Student: The target is an RNA polymerase alpha subunit C-terminal domain-containing protein from Leptolyngbyales.

Target sequence: MNNPVHPLLQTTAIEALELSMQAHGFLKRSQIHTIADLLNYTQEDLRILDPSSAHEVITALHERLGIALPQAAGDLDDQMA

Starting antibody Fv, numbered sequentially along each chain: VH: QVQLQESGPGLVKPSETLSLTCTVSGFSVSGYDWHWVRQAPGKGLEWLGVILVSGETKYNTPFTSRLTISVDTSKNQFSLKLSSVTAADTAVYYCARDRAGGLDHWGQGTLVTVSS VL: EIVLTQSPDFQSVTPKEKVTITCRASQSVGKILHWYQQKPDQSPKLLIKHASALESGIPSRFSGSGSGTDFTLTINSLEAEDAATYYCQQNLDGPSTFGQGTKLEIK

The predicted pose of the binder on its target:
Amino acid sequence: MNNPVHPLLQTTAIEALELSMQAHGFLKRSQIHTIADLLNYTQEDLRILDPSSAHEVITALHERLGIALPQAAGDLDDQMA
Amino acid sequence: QVQLQESGPGLVKPSETLSLTCTVSGFSVSGYDWHWVRQAPGKGLEWLGVILVSGETKYNTPFTSRLTISVDTSKNQFSLKLSSVTAADTAVYYCARDRAGGLDHWGQGTLVTVSS
Amino acid sequence: EIVLTQSPDFQSVTPKEKVTITCRASQSVGKILHWYQQKPDQSPKLLIKHASALESGIPSRFSGSGSGTDFTLTINSLEAEDAATYYCQQNLDGPSTFGQGTKLEIK
């Protein structure tokens, strides 16, 4: 199963999401620097890593970029290439 | 199905360059970060380095002068070169996919012996 | 460099017992800590990501907990197939590192 990342997303920084300082700091501490990095995470991953910031990140990704992260591991995004 | 497979010479002479390739099947190499990890016989896992989606590389401190990791998207492969090897570099070498920080797919490993 | 120290190094266990393995980091890694199982002559297999998230296909008897510097892998009701070496890994900024491993043997 091929899961290519759109080339523009490989270089788009997470600053494009215009997150609060807390949510931005969460992503940086987790070594998530680009939208492409973020797309490898599930909603469950984010909630475990930082419950207080996860909703903001998920919402910003959807509202600003139109992207919905999978809910949990085992969702079949690798089959949609 | 996602599969990773290491390939390369199983025997390398001291002072030469160890060169391995990981062939990725089932998805594009372009979408993820890719790690190399090794395990000396009877020993634990040792992280060597990673190549990020961006093309940036990060290497474990002892290897910064000797290690090169690269990607060949046309062949859907990534590679390791480790220069100036000694017997201490004898190990099983694994390639692995990084998804969200966890190494969720590993190759079967290939033993490389450095022998004078 | 962040050093991960596992305890114990070895444990001989009876099936159906609860097993606890610990991993201590030399400095905080938040929740960016992962657990792997390696059976003899096999590649490592990711069990738990982000301290506590169970990977798909991993039996529910495995669980993880912790944050910061102290982490625990628990096997509730050990099965014979769980005989393996277990590693923790931190994958925070800087070089990633593994713990030295914990070998579980069946009595």
């Amino acid at each position: 199963m091929n899961n290519p990342v759109h080339p523009l997303l490989q270089t788009t920084a997470i600053e494009a999401l215009e997150l609060s300082m807390q949510a931005h700091g969460f992503l940086k501490r987790s070594q998530i620097h680009t939208i492409a990095d973020l797309l490898n995470y599930t909603q469950e991953d984010l909630r475990i890593l930082d419950p207080s910031s996860a909703h903001e990140v998920i919402t910003a990704l959807h509202e600003r970029l139109g992207i919905a992260l999978p809910q949990a591991a085992g969702d079949l995004d690798d089959q949609m290439a | 199905q996602v599969q990773l497979q290491e390939s390369g010479p199983g025997l390398v002479k001291p002072s030469e360059t160890l060169s391995l390739t990981c062939t990725v099947s089932g998805f594009s190499v372009s979408g993820y970060d890719w790690h190399w990890v090794r395990q000396a016989p009877g020993k634990g896992l040792e992280w060597l380095g990673v190549i990020l989606v961006s093309g940036e590389t990060k290497y474990n401190t002892p290897f910064t002068s000797r290690l090169t990791i690269s990607v060949d998207t046309s062949k859907n492969q990534f590679s390791l070169k480790l220069s100036s090897v000694t017997a201490a570099d004898t190990a099983v070498y694994y390639c692995a996919r990084d998804r969200a920080g966890g190494l969720d797919h590993w190759g079967q490993g290939t033993l490389v012996t450095v022998s004078s | 460099e962040i050093v991960l120290t596992q305890s114990p190094d070895f444990q001989s266990v009876t099936p159906k017992e609860k097993v606890t393995i610990t991993c201590r980091a030399s400095q905080s890694v938040g929740k960016i800590l992962h657990w792997y199982q390696q059976k003899p002559d096999q590649s490592p297999k990711l069990l738990i990501k982000h301290a506590s998230a169970l990977e798909s296909g991993i039996p529910s008897r495995f669980s993880g907990s912790g944050s910061g510097t102290d982490f625990t892998l628990t096997i509730n009701s050990l099965e014979a197939e769980d005989a393996a070496t277990y590693y923790c890994q931190q994958n925070l900024d800087g070089p990633s590192t593994f713990g030295q491993g914990t070998k579980l043997e069946i009595k």

All structures and binding outcomes here are computed rather than measured.

What does heavy V53I do?

Tutor: Predicted affinity rises, and this mutant becomes the incumbent. In CDR-H2, valine rests against target Q10, while isoleucine also reaches A36 and D37. Its extra carbon probably fills spare room, although heavy R99 loses contact with target N40, and light K31 with target L49.

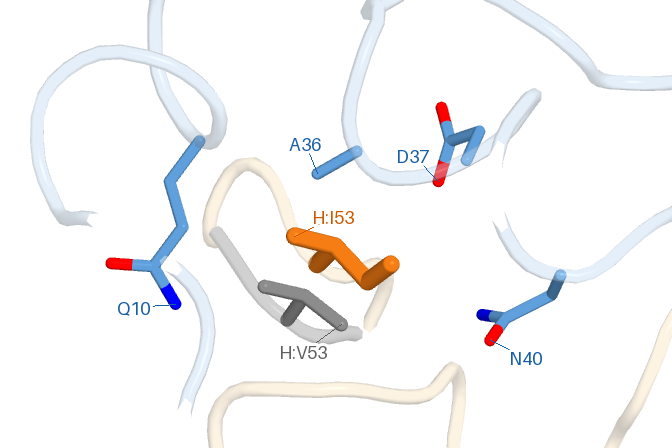
Heavy V53I beside target Q10, A36, D37 and N40, with the old side chain gray, the new one orange and target residues blue. Only one of the repeated predictions is pictured each time, with dashes for its possible hydrogen bonds; only those that persist from model to model count as bonds in the text.

Student: What about heavy Y32S + heavy K58Q?

Tutor: The pair is predicted to be very damaging. Heavy Y32 in CDR-H1 hydrogen-bonds to target N3 and lies against N40, whereas heavy K58 in CDR-H2 only grazes target Q31. The mutant has no reliable binding arrangement. Losing the aromatic ring seems the likelier cause, but neither edit is tested alone.

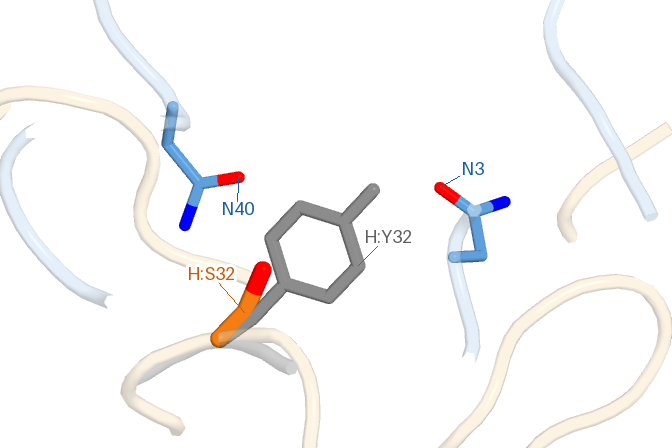
Heavy Y32S overlaid on the incumbent's pose, near target N3 and N40.

Student: And heavy I53S?

Tutor: It comes out behind in the prediction. Serine trades isoleucine's packing against target Q10, A36 and D37 for a hydrogen bond to D37. The binder shifts, and heavy R99 regains target N40. Together with the valine result, this suggests that filling the space matters more here than adding a polar bond.

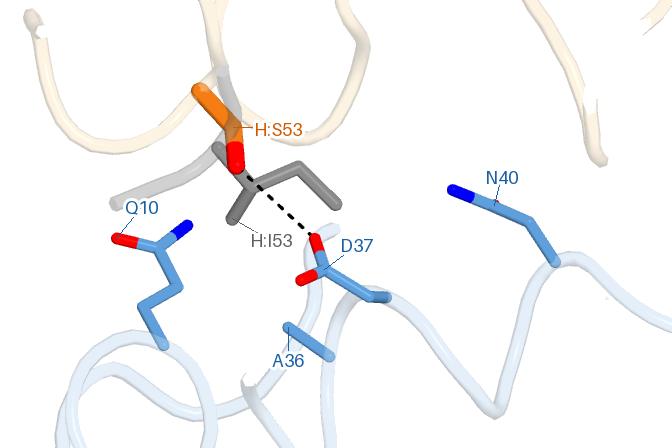
Heavy I53S with target Q10, A36, D37 and N40.

Student: How does light D93Y fare?

Tutor: Predicted affinity falls sharply. This CDR-L3 aspartate sits against target R29 and Q31, and its backbone hydrogen-bonds to that of R29. With tyrosine, no dependable complex emerges. A small acidic residue plausibly suits the neighboring arginine better than a bulky ring does.

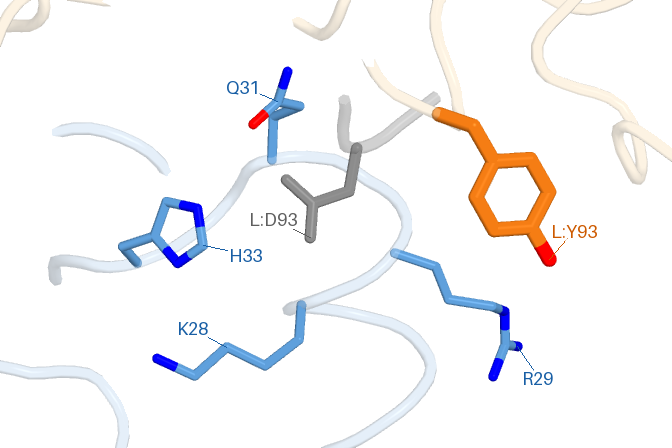
Light D93Y placed on the incumbent's pose, near target K28, R29, Q31 and H33.

Student: What happens with heavy G26W + light L92I?

Tutor: The combination is predicted to be advantageous, so both edits join the incumbent. Heavy G26 in CDR-H1 has no steady partner, but tryptophan lies against target M80 and forms a backbone hydrogen bond with A81. Light position 92, in CDR-L3, only brushes target R29 and Q31 either way. Elsewhere, light S28 gains a backbone hydrogen bond to target R29, and light K31 recovers target L49. Neither edit can take the credit alone.

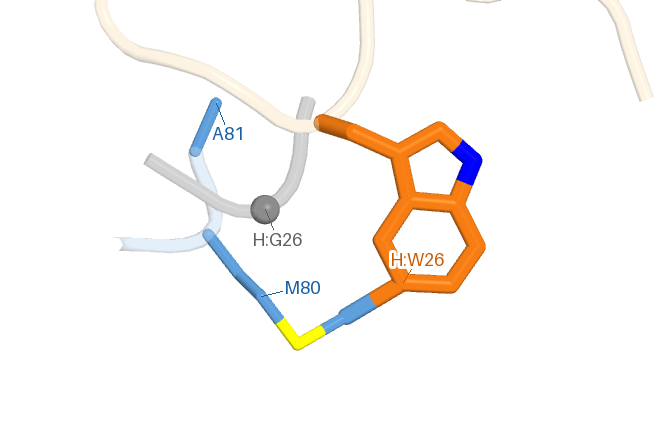
Heavy G26W with target M80 and A81.

Student: What does light H50F do?

Tutor: It is computed to be strongly unfavorable. Both rings at this CDR-L2 position meet target D45 and L49, so the local contacts don't explain it. Histidine's polar ring may better suit the acidic D45. Elsewhere, the recent gains at light S28 and K31 vanish, and heavy I53 loses target D37.

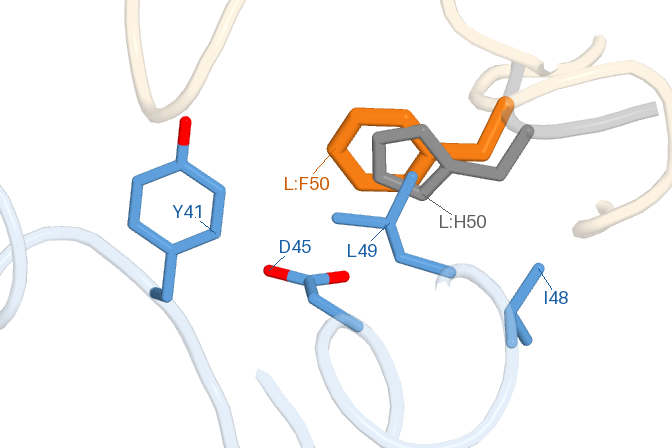
Light H50F among target Y41, D45, I48 and L49.

Student: And heavy R99V?

Tutor: That mutant comes out far behind in the prediction. The CDR-H3 arginine lies against target N40, and with valine the binder finds no convincing placement. A short, branched side chain probably lacks the reach and charge for this polar region, which includes target D78.

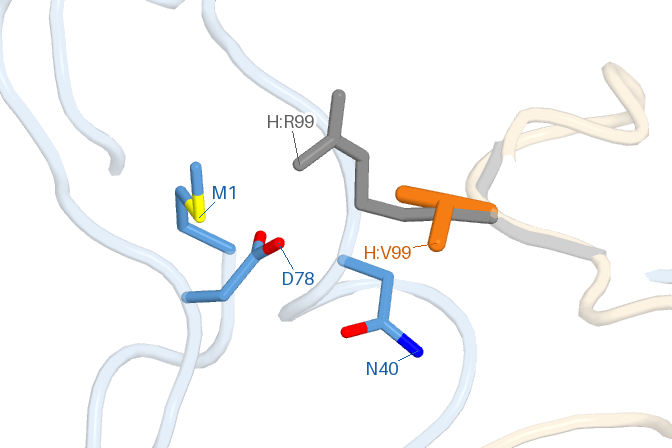
Heavy R99V overlaid on the incumbent's pose, near target M1, N40 and D78.

Student: What about light D93F?

Tutor: It is predicted to be very harmful. Aspartate offers a backbone bond with target R29 and contact with R29 and Q31, while phenylalanine leaves the complex uncertain. Since it behaves like tyrosine, the hydroxyl is unlikely to be the problem. Bulk or lost charge could explain both.

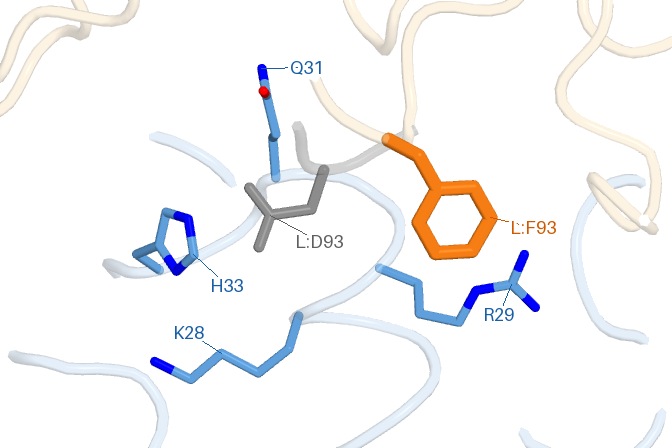
Light D93F placed on the incumbent's pose, near target K28, R29, Q31 and H33.

Student: How does light H50A compare?

Tutor: Predicted affinity falls steeply. Alanine removes the ring that meets target D45 and L49, and no trustworthy arrangement remains. Given the phenylalanine result, this site seems to need histidine's polarity as well as its shape.

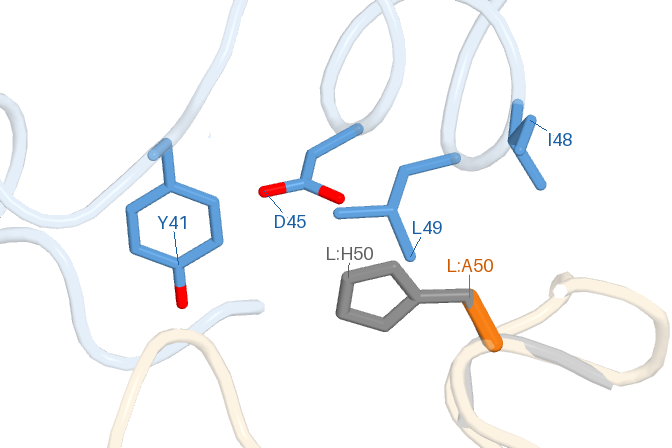
Light H50A overlaid on the incumbent's pose, with target Y41, D45, I48 and L49.

Student: And light N91Y?

Tutor: The edit is computed to be highly unfavorable. This CDR-L3 asparagine only skims target Q31, yet the tyrosine mutant cannot be placed reliably. So faint a contact explains little, though the ring might crowd the loop.

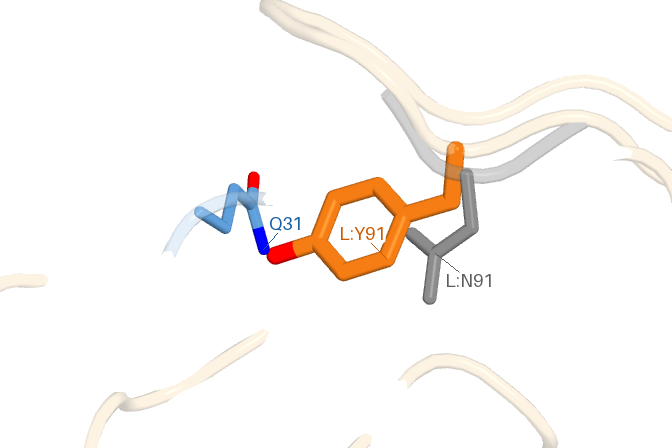
Light N91Y placed on the incumbent's pose, beside target Q31.

Student: What does heavy D33I do?

Tutor: It is predicted to be helpful and is carried forward. The CDR-H1 aspartate sits near target D37, another negative charge. Isoleucine makes no lasting contact, so the benefit probably comes from removing repulsion. Light K31 gains a hydrogen bond to the backbone of target I48, while heavy W26 and I53 lose their packing against target M80 and D37, respectively.

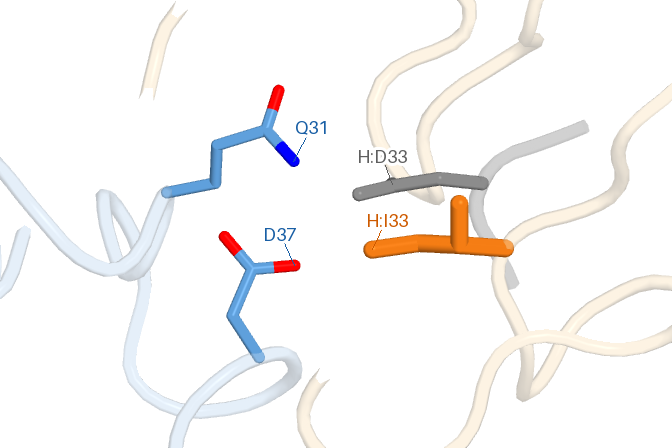
Heavy D33I near target Q31 and D37.

Student: How about heavy L52F?

Tutor: It is predicted to be tolerated, with no clear change, so the incumbent stays. In CDR-H2, phenylalanine presses against target Q31, which leucine hardly reaches, and light N91 gains a backbone hydrogen bond to that residue. However, light D93 loses target Q31 and heavy R99 loses target N40, so the changes may cancel.

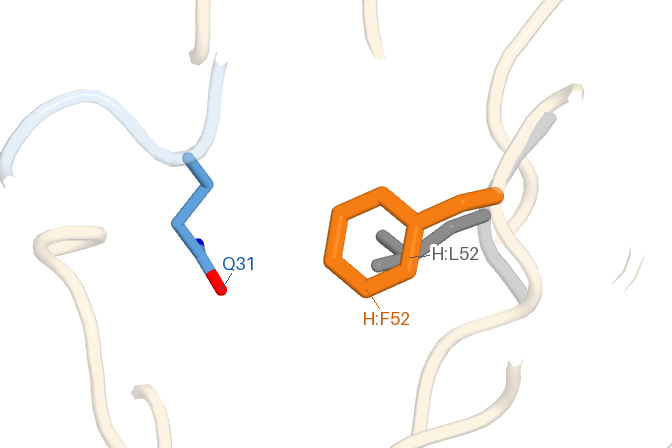
Heavy L52F beside target Q31.

Student: And light I92Y?

Tutor: This mutant comes out far behind in the prediction. Tyrosine leans on target R29, which isoleucine only brushes, but light D93 loses its backbone bond there. Heavy G31 and Y32 also let go of target N40. New hydrogen bonds from heavy D98 and A100 to N40 apparently cannot compensate.

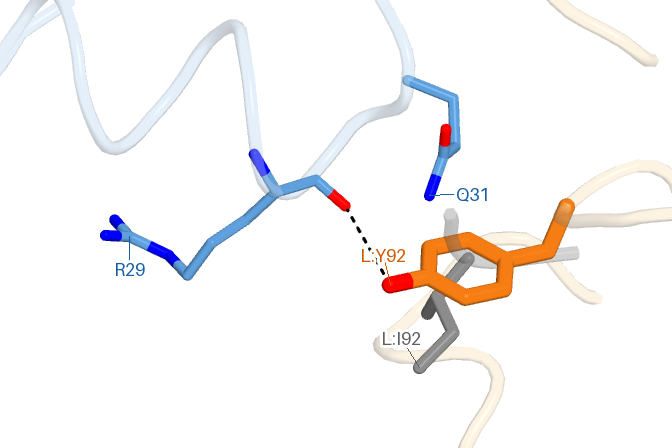
Light I92Y with target R29 and Q31.

Student: What does light D93Y do in the present incumbent?

Tutor: Again it is predicted to be severely damaging. Aspartate's backbone bond to target R29 and its fit against R29 and Q31 give way to an unresolved complex. The intervening edits seem not to have made this site any more accepting of a ring.

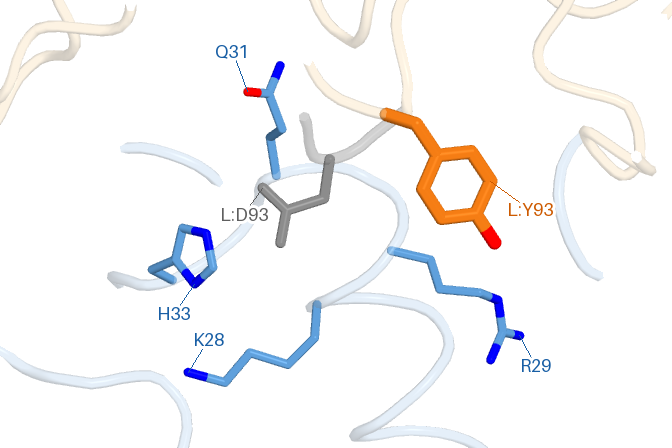
Light D93Y overlaid on the incumbent's pose, near target K28, R29, Q31 and H33.

Student: What about light G94N?

Tutor: Predicted affinity falls a long way. This CDR-L3 glycine grazes target Q31, and asparagine has no stable partner. Light I32 gains target L49, but heavy G31, Y32 and R99 all lose target N40. Glycine may permit a loop shape that keeps both chains seated.

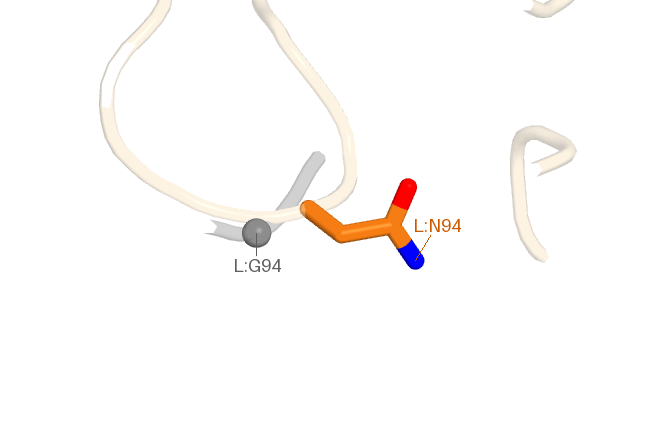
Light G94N, with no target residue close enough to be drawn.

Student: And heavy I33K?

Tutor: It is computed to be favorable and becomes the incumbent. Where isoleucine has no steady contact, lysine hydrogen-bonds to the backbone of target Q31, and heavy I53 regains target D37. The ranking of positive over neutral over negative fits the nearby acidic D37, although no salt bridge to it appears.

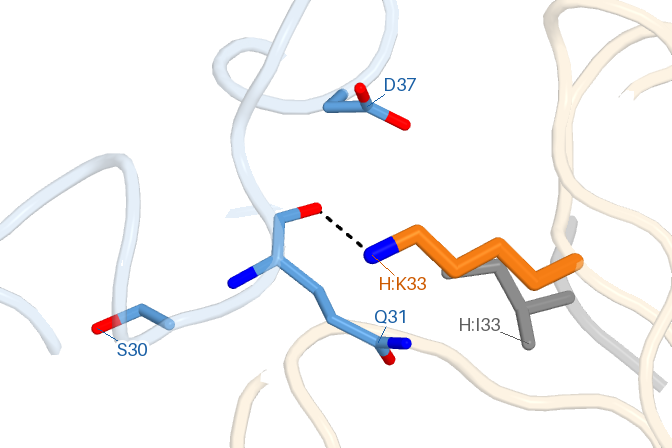
Heavy I33K with target S30, Q31 and D37.

Student: How does light I92W fare?

Tutor: It is predicted to be harmful. Tryptophan replaces isoleucine's faint contacts with hydrogen bonds to target R29 and Q31, but light D93 loses its hold on both. As with tyrosine, a large ring seems to gain contacts at its neighbor's expense.

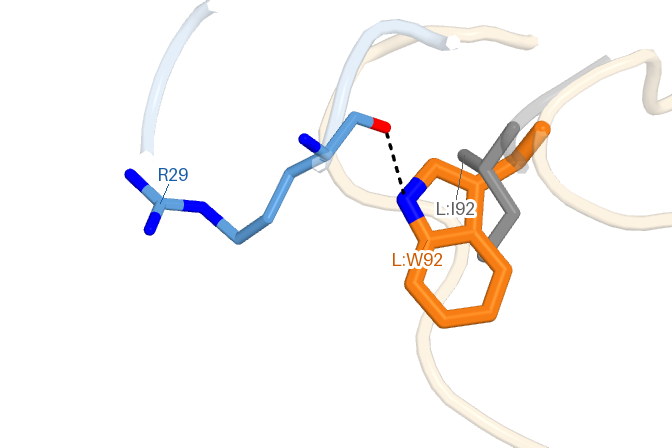
Light I92W beside target R29.

Student: What about heavy S30Y + heavy G101M?

Tutor: Together they are computed to be strongly unfavorable. In CDR-H1, tyrosine loses serine's backbone hydrogen bond to target Q10. In CDR-H3, methionine meets target Y41, D45 and L49, where glycine just skims Y41. The binder shifts, giving heavy R99 a salt bridge to target D45, but detaching heavy G31 and Y32 from target N40 and heavy K33 from target Q31. Added bulk may unseat CDR-H1, though either edit could be responsible.

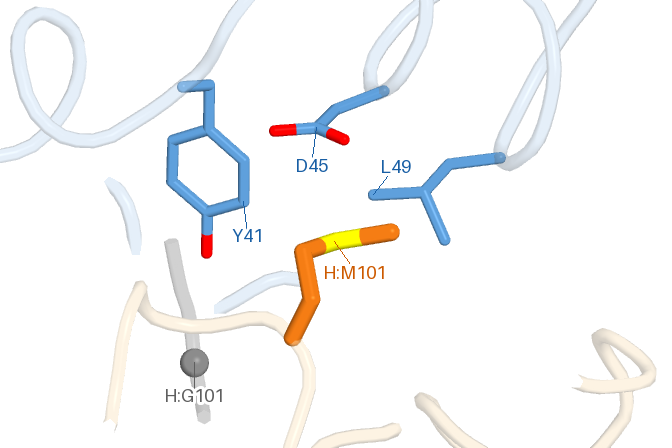
Heavy G101M with target Y41, D45 and L49.

Student: Which design ranks highest overall?

Tutor: The incumbent carrying heavy G26W + heavy D33K + heavy V53I + light L92I. It comes out far ahead of the start in the prediction, with a confidently modelled interface.

Its sequence is: VH: QVQLQESGPGLVKPSETLSLTCTVSWFSVSGYKWHWVRQAPGKGLEWLGVILISGETKYNTPFTSRLTISVDTSKNQFSLKLSSVTAADTAVYYCARDRAGGLDHWGQGTLVTVSS VL: EIVLTQSPDFQSVTPKEKVTITCRASQSVGKILHWYQQKPDQSPKLLIKHASALESGIPSRFSGSGSGTDFTLTINSLEAEDAATYYCQQNIDGPSTFGQGTKLEIK

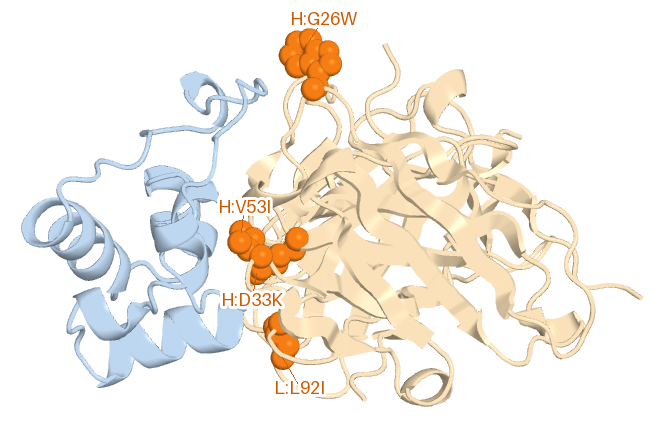
The whole final complex, with the target pale blue, the binder pale orange and side chains that differ from the start as orange spheres.

Student: What does this target want from a binder?

Tutor: On the heavy chain, the predictions favor isoleucine at 53 to fill the space by target Q10, A36 and D37, and lysine at 33 to reach the backbone of target Q31. Target N40 is held by heavy G31's backbone, Y32's ring and R99's long side chain. Heavy R97 and R99 form salt bridges with target D78, while heavy S30 bonds to target Q10 and heavy A100 meets target Y41. Heavy W26 is retained, but its own contribution is uncertain, since its packing does not persist.

On the light chain, they favor histidine at 50 against target D45 and L49, with light K49 supplying a salt bridge to D45. Light K31 and I32 rest against target I48 and S30, respectively. CDR-L3 does best with asparagine at 91, an aliphatic residue at 92, glycine at 94, and aspartate at 93 bonded through its backbone to target R29.

The predictions argue against negative charge at heavy 33, short side chains at heavy 53 or 99, phenylalanine or alanine at light 50, and aromatic rings at light 91 through 93. Above all, they favor new contacts that leave CDR-H1 seated on target N40 and light D93 on target R29.